# Designing an antibody Fv against the GlcT PRD domain

The target is the PRD domain of Staphylococcus aureus GlcT: IADDNVLQVIIDSLNFISNTAMNVDSKQLVVSLTDHIIFAYKRLKQNQVISNPFVMETMQLYSDAYHIAKQVIDQLNAALDVHFPEDEIGFIALHIASNTEDLSM

The starting Fv, numbered sequentially along each chain (H: marks heavy, L: light, and target residues have no prefix): VH: QVQLVQSGAEVKKPGASVKVSCKASGYINIYNLINWVRQAPRQGLEWMGMIGILFPISRYAQKFKDRVTMTRDTSTSTVYMELSSLRSEDTAVYYCARTDMQGRGGAFDYWGQGTLVTVSS VL: DIVMTQTPLSLSVTPGQPASISCRSSESLLDSNGNNFLYWYLHKPGQPPQLLIYLASNRFSGVPDRFSGSGSGTDFTLKISRVEAEDVGVYYCMQFKDNTYTFGGGTKVEIK

Here is the predicted structure of the unmutated complex.
């Protein structure tokens, strides 16, 4: 269970992205990203290994989603005083692309 | 729990192509990749490539990159491996195996049952 | 490609005795965070391969604690503290450094 402060920061970051960077109904995106970011924060605090082999391809194929994902990560890093790895930018970009591109989940 | 179910055995002539399917069921999300691994008779395991189940990014082993194509059908959570210009050396059991990008650093945790492809010379 | 070399090629073990399998990579599998991208699989007759050890030393869920992995960099070992009949099969190491996979040649373990 996430700290209420951490949860609120995550929600604020996603609402910002929903309101400023995307033109789709983002309720499903907010739910899926909230779950992902909560686990990503736990992984970071526990020094758990992640492996996203497709970060570069994701940036190249889904550059708009990648840029938005980087904005989310930068905001989270500042607000939570952490440093998420680039692998997490790739994961967030895939989540965004799945709700703004014809990838469907 | 994830289950991987592959298509049935195939017999092909040299020069033909084969397309093997791998349907993923159970809890599937955007972090899942499918790998293809083969084993020729009396040989070891050989990785051929990987592809996302829910996104169209792939990577092929250098040995196969000119002959292999991996595709997917997101609506059925199915991936396909097509190997062209078949030779007798391509006779093998072909496995699909899952990676979860969020955990275990790239391990193959769930495997399909295998598909025997026989290339008769 | 990173070449993975396993020794021995085969191993005949009396039940209850230990077994040790070596895997050597042509390049270090250690990343900057201290993780070794090395995995062990068992391929039993009539079954697909199954994961035993991930990231050099972590047992996968359901794997008995008689299996242990160790090593770092280029040299890795799988140990079976007491070999049982169900452990028969071919053992493979695998690497995932630099986002491609290669397998070792395999070590056949038999009961004798």
């Amino acid at each position: 269970i996430a700290d209420d402060n951490v949860l609120q920061v995550i929600i604020d970051s996603l609402n910002f992205i929903s309101n400023t960077a995307m033109n789709v109904d983002s309720k499903q995106l907010v739910v899926s990203l909230t779950d992902h970011i909560i686990f990503a924060y736990k992984r970071l605090k526990q020094n758990q290994v992640i492996s996203n082999p497709f970060v570069m391809e994701t940036m190249q194929l889904y550059s708009d989603a990648y840029h938005i994902a980087k904005q989310v990560i930068d905001q989270l890093n500042a607000a939570l005083d952490v440093h998420f790895p680039e692998d997490e930018i790739g994961f967030i970009a895939l989540h965004i692309a799945s709700n703004t591109e014809d990838l469907s989940m | 729990q994830v289950q991987l179910v592959q298509s049935g055995a195939e017999v092909k002539k040299p020069g033909a192509s084969v397309k093997v399917s791998c349907k993923a069921s159970g809890y599937i999300n955007i972090y899942n990749l499918i790998n293809w691994v083969r084993q020729a008779p009396r040989q070891g395991l050989e990785w051929m490539g990987m592809i996302g189940i829910l996104f169209p990014i792939s990577r092929y082993a250098q040995k196969f990159k000119d002959r292999v194509t991996m595709t997917r059908d997101t609506s059925t959570s199915t991936v396909y491996m097509e190997l062209s210009s078949l030779r007798s050396e391509d006779t093998a059991v072909y496995y699909c195996a899952r990676t979860d990008m969020q955990g275990r650093g790239g391990a193959f945790d769930y495997w399909g049952q295998g598909t025997l492809v026989t290339v008769s010379s | 490609d990173i070449v993975m070399t396993q020794t021995p090629l085969s191993l005949s073990v009396t039940p209850g005795q230990p077994a040790s399998i070596s895997c050597r990579s042509s390049e270090s599998l250690l990343d900057s965070n201290g993780n070794n991208f090395l995995y062990w699989y068992l391929h039993k007759p009539g079954q697909p391969p199954q994961l035993l050890i991930y990231l050099a030393s972590n047992r996968f869920s359901g794997v008995p604690d008689r299996f242990s992995g160790s090593g770092s960099g280029t040299d890795f070992t799988l140990k079976i503290s007491r070999v049982e009949a169900e452990d028969v099969g071919v053992y493979y190491c695998m690497q995932f450094k630099d986002n491609t996979y290669t397998f070792g040649g395999g070590t056949k373990v038999e009961i004798k």

Every structure and every effect on binding described here is computed, not measured.

## Candidate 1

Would the Fv bind better or worse after L:F37->W in CDR-L1?

Prediction: Better. Phenylalanine rests against V49 in a target loop, and the larger tryptophan keeps that contact while reaching S51. Its broader, slightly more polar ring may suit this partly polar loop. This becomes the working design.

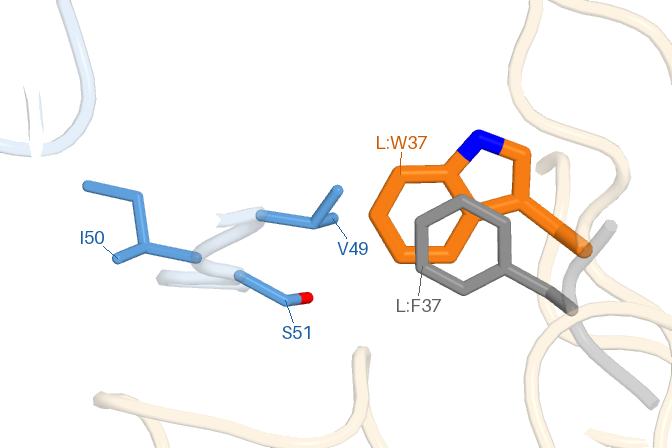
L:F37->W beside V49, I50 and S51, with the old side chain gray, the new one orange and target residues blue. Here and below, any dashes link polar atoms that lie close in one sampled model; only those that persist from model to model count as bonds in the text.

## Candidate 2

Would you rate H:I30->T/H:M101->F/L:W37->Y as positive, negative or null for affinity?

Prediction: Strongly negative, most likely. In CDR-H3, H:F101 reaches F54 but loses methionine's contacts with N52 and F91 and its backbone hydrogen bond to S51. The Fv shifts, and H:Y31 leaves H36 and F91. New hydrogen bonds from H:T30 and L:Y37 apparently cannot compensate, and the mutations are dropped.

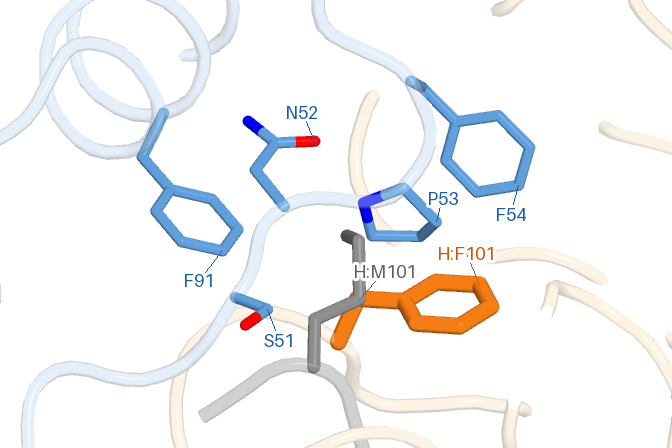
H:M101->F with target residues S51 to F54 and F91.

## Candidate 3

What would you expect from H:G52->L/H:S58->A/H:Q102->L, in CDR-H2 and CDR-H3?

Prediction: Expect stronger binding, probably. H:L52 settles against F54, which glycine only grazed. H:L102 trades a hydrogen bond to R43 for contact with F91 and a backbone bond to Q48, while H:A58 stays peripheral. Covering two aromatic rings with leucines plausibly explains the gain. All three mutations enter the working design.

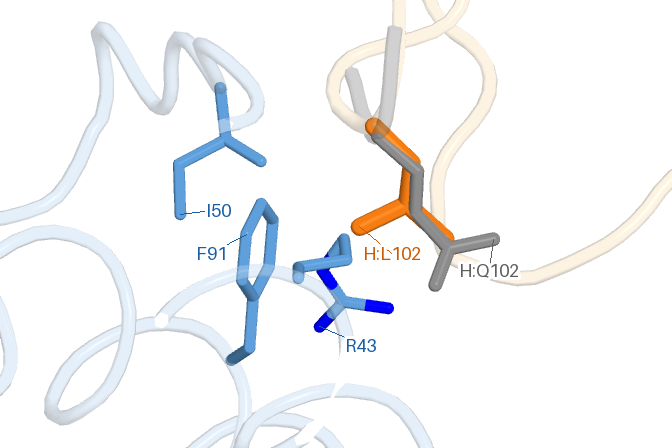
H:Q102->L near R43, I50 and F91.

## Candidate 4

How would binding shift if CDR-H2 took on H:M50->Y/H:A58->V/H:R59->H?

Prediction: It would likely weaken sharply. The shorter H:H59 loses arginine's salt bridge to E57, hydrogen bond to the P53 backbone and contact with F54. H:Y50 keeps P53 but also loses F54, and H:V58 only brushes E57. A loosened hold on this patch is the likely cause. None is kept.

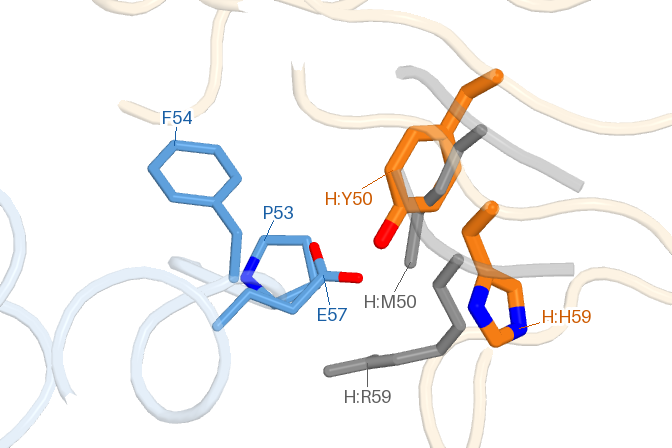
H:M50->Y/H:R59->H around P53, F54 and E57.

## Candidate 5

Would binding be better or worse after H:I30->V/H:L52->N/H:G103->Y, one in each heavy-chain CDR?

Prediction: Neither, it should be similar. H:V30 keeps H95 but loses L94, polar H:N52 withdraws from F54, and H:Y103 hardly reaches Q48. New CDR-H3 contacts with S51 and R43 may offset the losses. The working design stands.

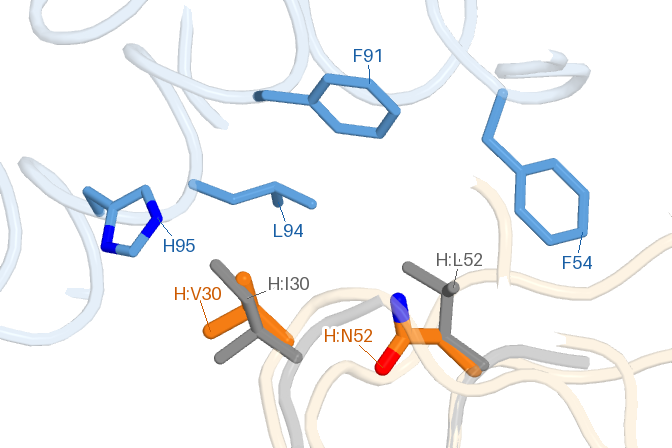
H:I30->V/H:L52->N with F54, F91, L94 and H95.

## Candidate 6

Is L:N99->W in CDR-L3 positive, negative or null for affinity?

Prediction: Null, most likely. Tryptophan retains asparagine's contact with P53 and adds S51, while H:F55 loses L103. Extra bulk beside this loop seems to bring no net benefit, so asparagine stays.

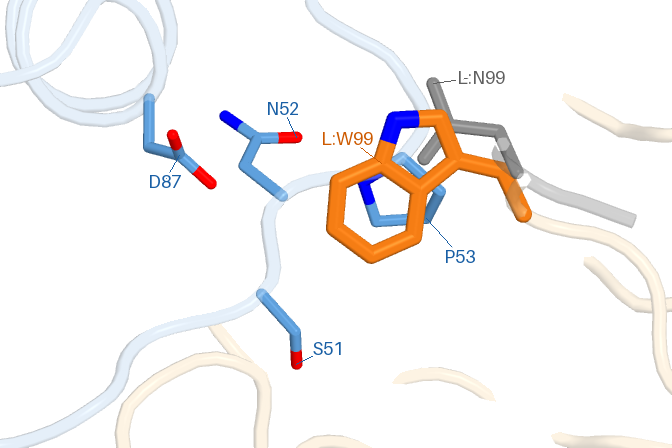
L:N99->W near S51, N52, P53 and D87.

## Candidate 7

What would you expect if H:I57->L/H:R104->L/H:G106->M were applied?

Prediction: Expect slightly stronger binding, probably. In CDR-H3, H:M106 lies against S51 and P53, where glycine offered almost nothing. H:L57 keeps F54, E57 and L61 but loses T58, and H:104 has no lasting contact either way. Methionine may fill spare room, although H:L33 and L:F96 give up packing against P53. All three join the working design.

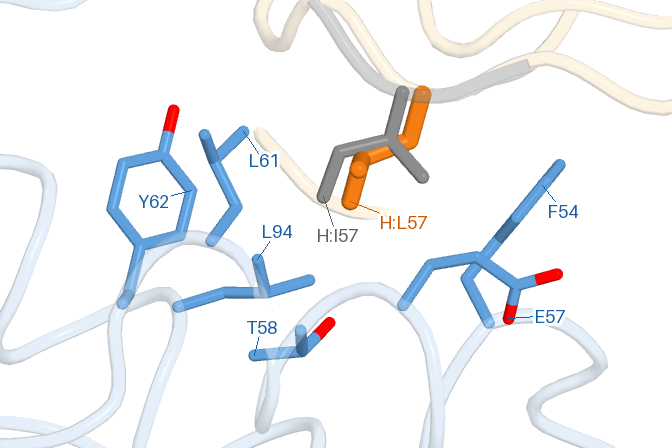
H:I57->L among F54, E57, T58 and L61.

## Candidate 8

How would binding shift with H:M101->G/H:L102->G/H:M106->P in CDR-H3?

Prediction: It would likely weaken greatly. The glycines make backbone hydrogen bonds to S51 and R43 but surrender the packing against R43, N52, P53 and F91. Proline keeps only S51. Lost nonpolar surface and altered loop flexibility could both contribute. The set is discarded.

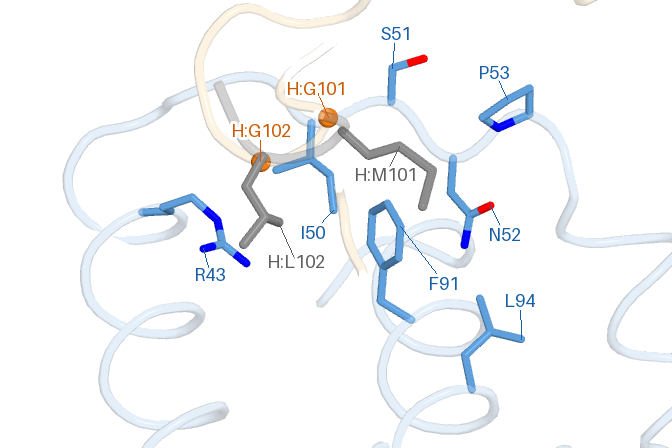
H:M101->G/H:L102->G facing R43, S51, N52, P53 and F91.

## Candidate 9

Would the Fv bind better or worse after L:F96->Y in CDR-L3?

Prediction: Neither, it should be similar. Phenylalanine skims S51 and P53, whereas tyrosine hydrogen-bonds to S51. Such a bond may merely replace one with water. The working design keeps phenylalanine.

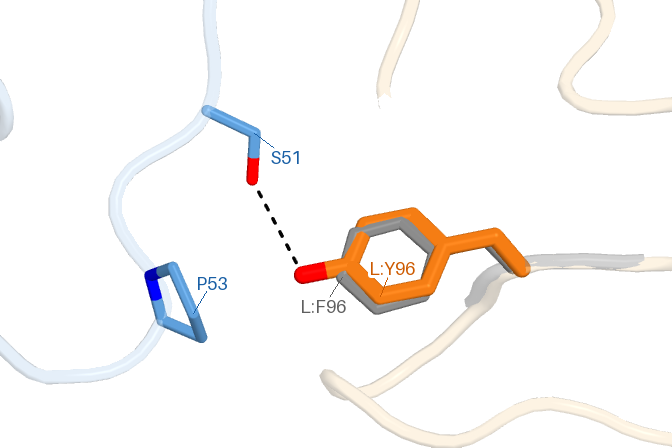
L:F96->Y beside S51 and P53.

## Candidate 10

How would you rate H:I30->V alone, in CDR-H1: positive, negative or null?

Prediction: Null, most likely. One carbon smaller, valine again holds H95 and lets go of L94, suggesting that this particular contact matters little. It is not adopted.

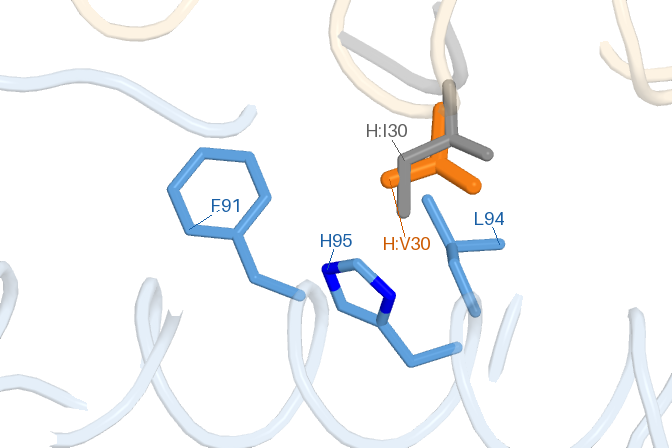
H:I30->V near F91, L94 and H95.

## Candidate 11

What would you expect from H:M50->E/H:L57->V/L:F96->S?

Prediction: Expect weaker binding, likely. H:E50 keeps F54 but loses P53, the shorter H:V57 misses L61, and L:S96 falls out of reach. H:R59 also loses its bond to the P53 backbone. Placing a charge against a nonpolar patch may be costly, though that effect is not isolated. The working design stays.

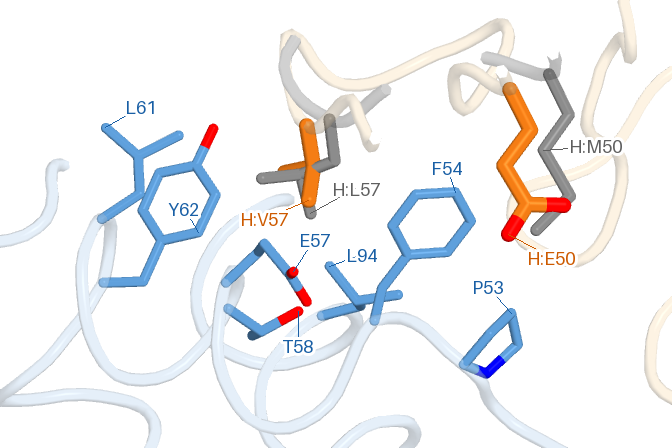
H:M50->E/H:L57->V with P53, F54, E57 and L61.

## Candidate 12

How would binding shift if CDR-H1 took on H:Y31->V?

Prediction: It would probably not shift. Valine gives up tyrosine's hydrogen bonds to H36 and H95 but still touches F91. Those bonds look important yet appear dispensable. With no gain, tyrosine remains.

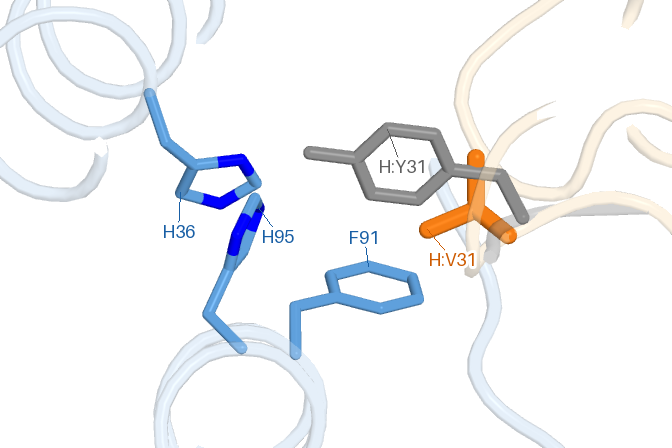
H:Y31->V beside H36, F91 and H95.

## Candidate 13

Would binding be better or worse after H:L102->G alone?

Prediction: Worse, apparently. Leucine lies against R43 and F91 and bonds to Q48 through its backbone, whereas glycine merely grazes F39. This single mutation suggests that the side chain matters, perhaps both covering F91 and steadying CDR-H3. Leucine is retained.

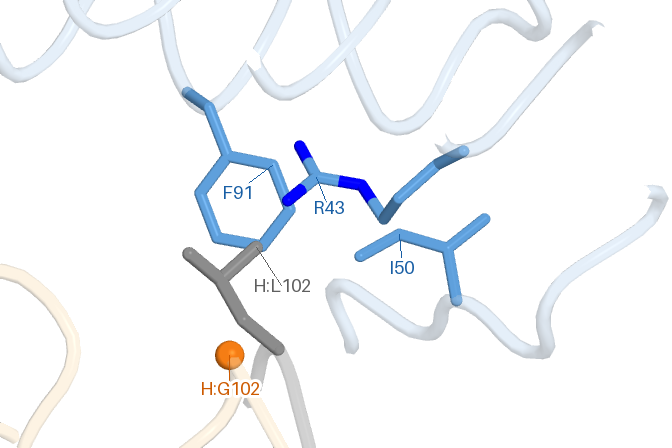
H:L102->G near R43, I50 and F91.

## Candidate 14

Is H:M101->L/L:W37->L/L:F96->D positive, negative or null for affinity?

Prediction: Negative, most likely. H:L101 holds P53 and F91 but loses N52, L:L37 loses V49 and S51, and L:D96 finds no stable partner. Removing two aromatic rings may leave this target loop poorly supported. None carries forward.

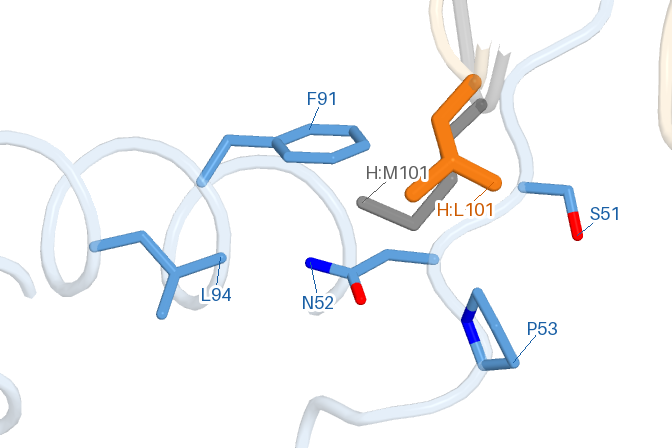
H:M101->L with N52, P53 and F91.

## Candidate 15

What would you expect from H:F55->L/H:P56->V/H:R59->Y in CDR-H2?

Prediction: Expect weaker binding, likely. H:L55 gains A97 but loses L94 and L103, and H:V56 gives up proline's contacts with L61 and M105. Neutral H:Y59 cannot form the E57 salt bridge and loses the P53 hydrogen bond. Any of these could contribute, and the working design is unchanged.

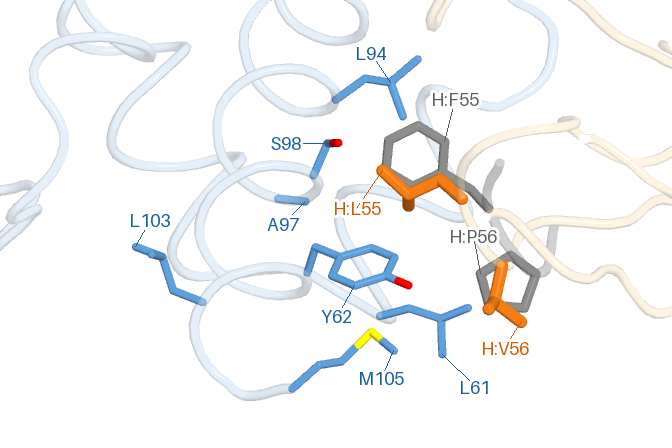
H:F55->L/H:P56->V among L61, Y62, L94, S98, L103 and M105.

## Candidate 16

How would binding shift with H:N32->S/H:A58->T/L:T100->L?

Prediction: It would probably not shift. H:32 in CDR-H1 and L:100 in CDR-L3 make no persistent contact before or after, and H:58 only skims F54. Their peripheral placement probably explains the tolerance. The mutations are set aside.

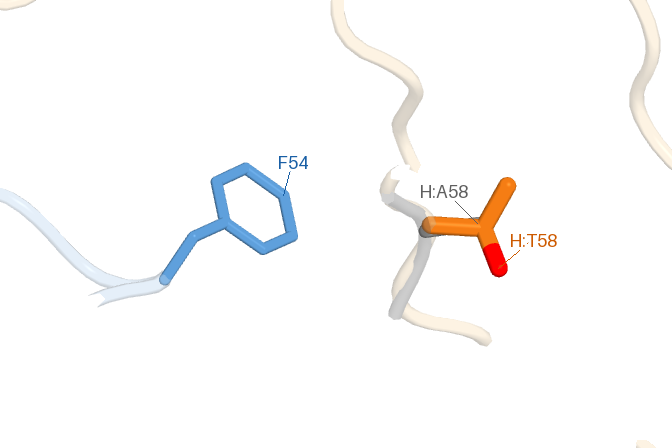
H:A58->T beside F54.

## Candidate 17

Would the Fv bind better or worse after H:F55->L/H:L57->I/H:A58->P?

Prediction: Worse, apparently. H:L55 keeps L94 and S98 but loses Y62 and L103, while H:I57 picks up Y62. H:P58 scarcely meets the target but may reshape CDR-H2, since H:P56 leaves L61 and M105. The missing ring and stiffer backbone are both plausible causes. None is kept.

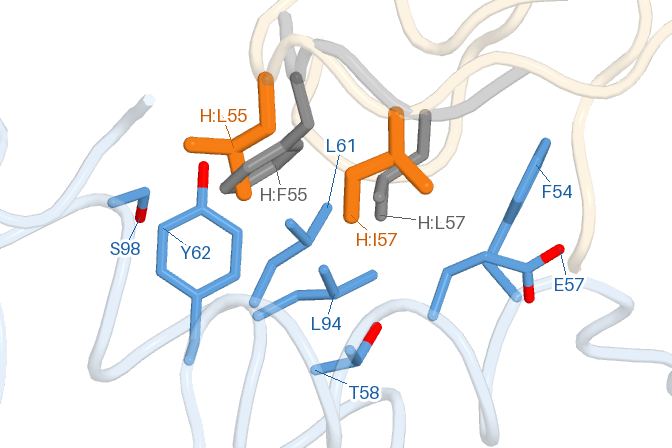
H:F55->L/H:L57->I with F54, L61, Y62, L94 and S98.

## Candidate 18

Would you rate L:W37->Y alone as positive, negative or null?

Prediction: Null, most likely. Tyrosine holds V49 and loses S51, so touching S51 cannot by itself explain tryptophan's earlier gain. An aromatic ring bearing a polar group may be what suits this site. Tryptophan stays.

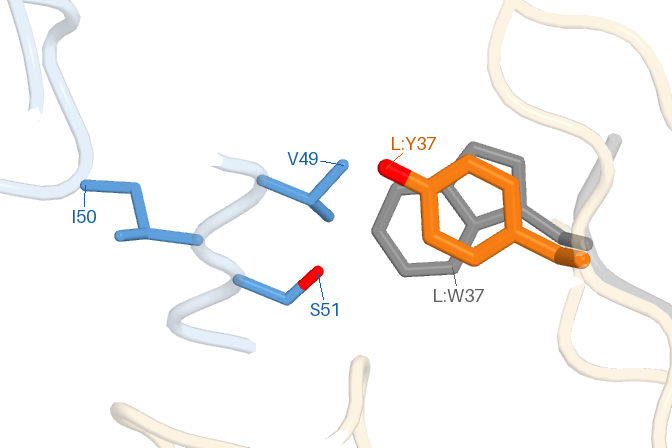
L:W37->Y beside V49, I50 and S51.

## The final design

The best design is candidate 7: VH: QVQLVQSGAEVKKPGASVKVSCKASGYINIYNLINWVRQAPRQGLEWMGMILILFPLARYAQKFKDRVTMTRDTSTSTVYMELSSLRSEDTAVYYCARTDMLGLGMAFDYWGQGTLVTVSS VL: DIVMTQTPLSLSVTPGQPASISCRSSESLLDSNGNNWLYWYLHKPGQPPQLLIYLASNRFSGVPDRFSGSGSGTDFTLKISRVEAEDVGVYYCMQFKDNTYTFGGGTKVEIK

It carries H:G52->L/H:I57->L/H:S58->A/H:Q102->L/H:R104->L/H:G106->M/L:F37->W. It is predicted to bind far better than the start, with a confidently modelled interface.

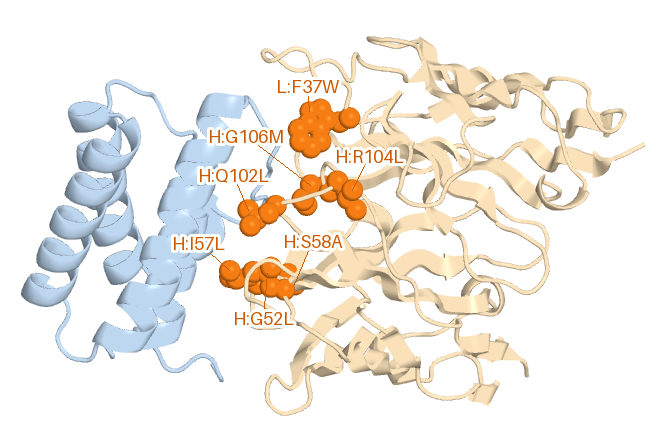
The final complex, with the target pale blue, the Fv pale orange and side chains that differ from the start as orange spheres.

## What this target wants

The predictions favor nonpolar cover over V49, P53, F54 and F91. Single mutations give the clearest support: leucine over glycine at H:102, and tryptophan or tyrosine at L:37.

Grouped mutations point less firmly to methionines at H:50, H:101 and H:106 around P53, leucine at H:57 against F54 and L61, and H:F55 with H:P56 near L61, Y62 and L94. They also favor H:R59, which pairs with E57 and the P53 backbone. H:L52 covers F54 but appears replaceable.

The predictions argue against stripping CDR-H3 side chains, and against combinations that replace H:F55 or H:R59 or put acidic residues near P53. Extra light-chain contacts with S51 from CDR-L3 bring no expected gain, and valine is tolerated at H:30 or H:31.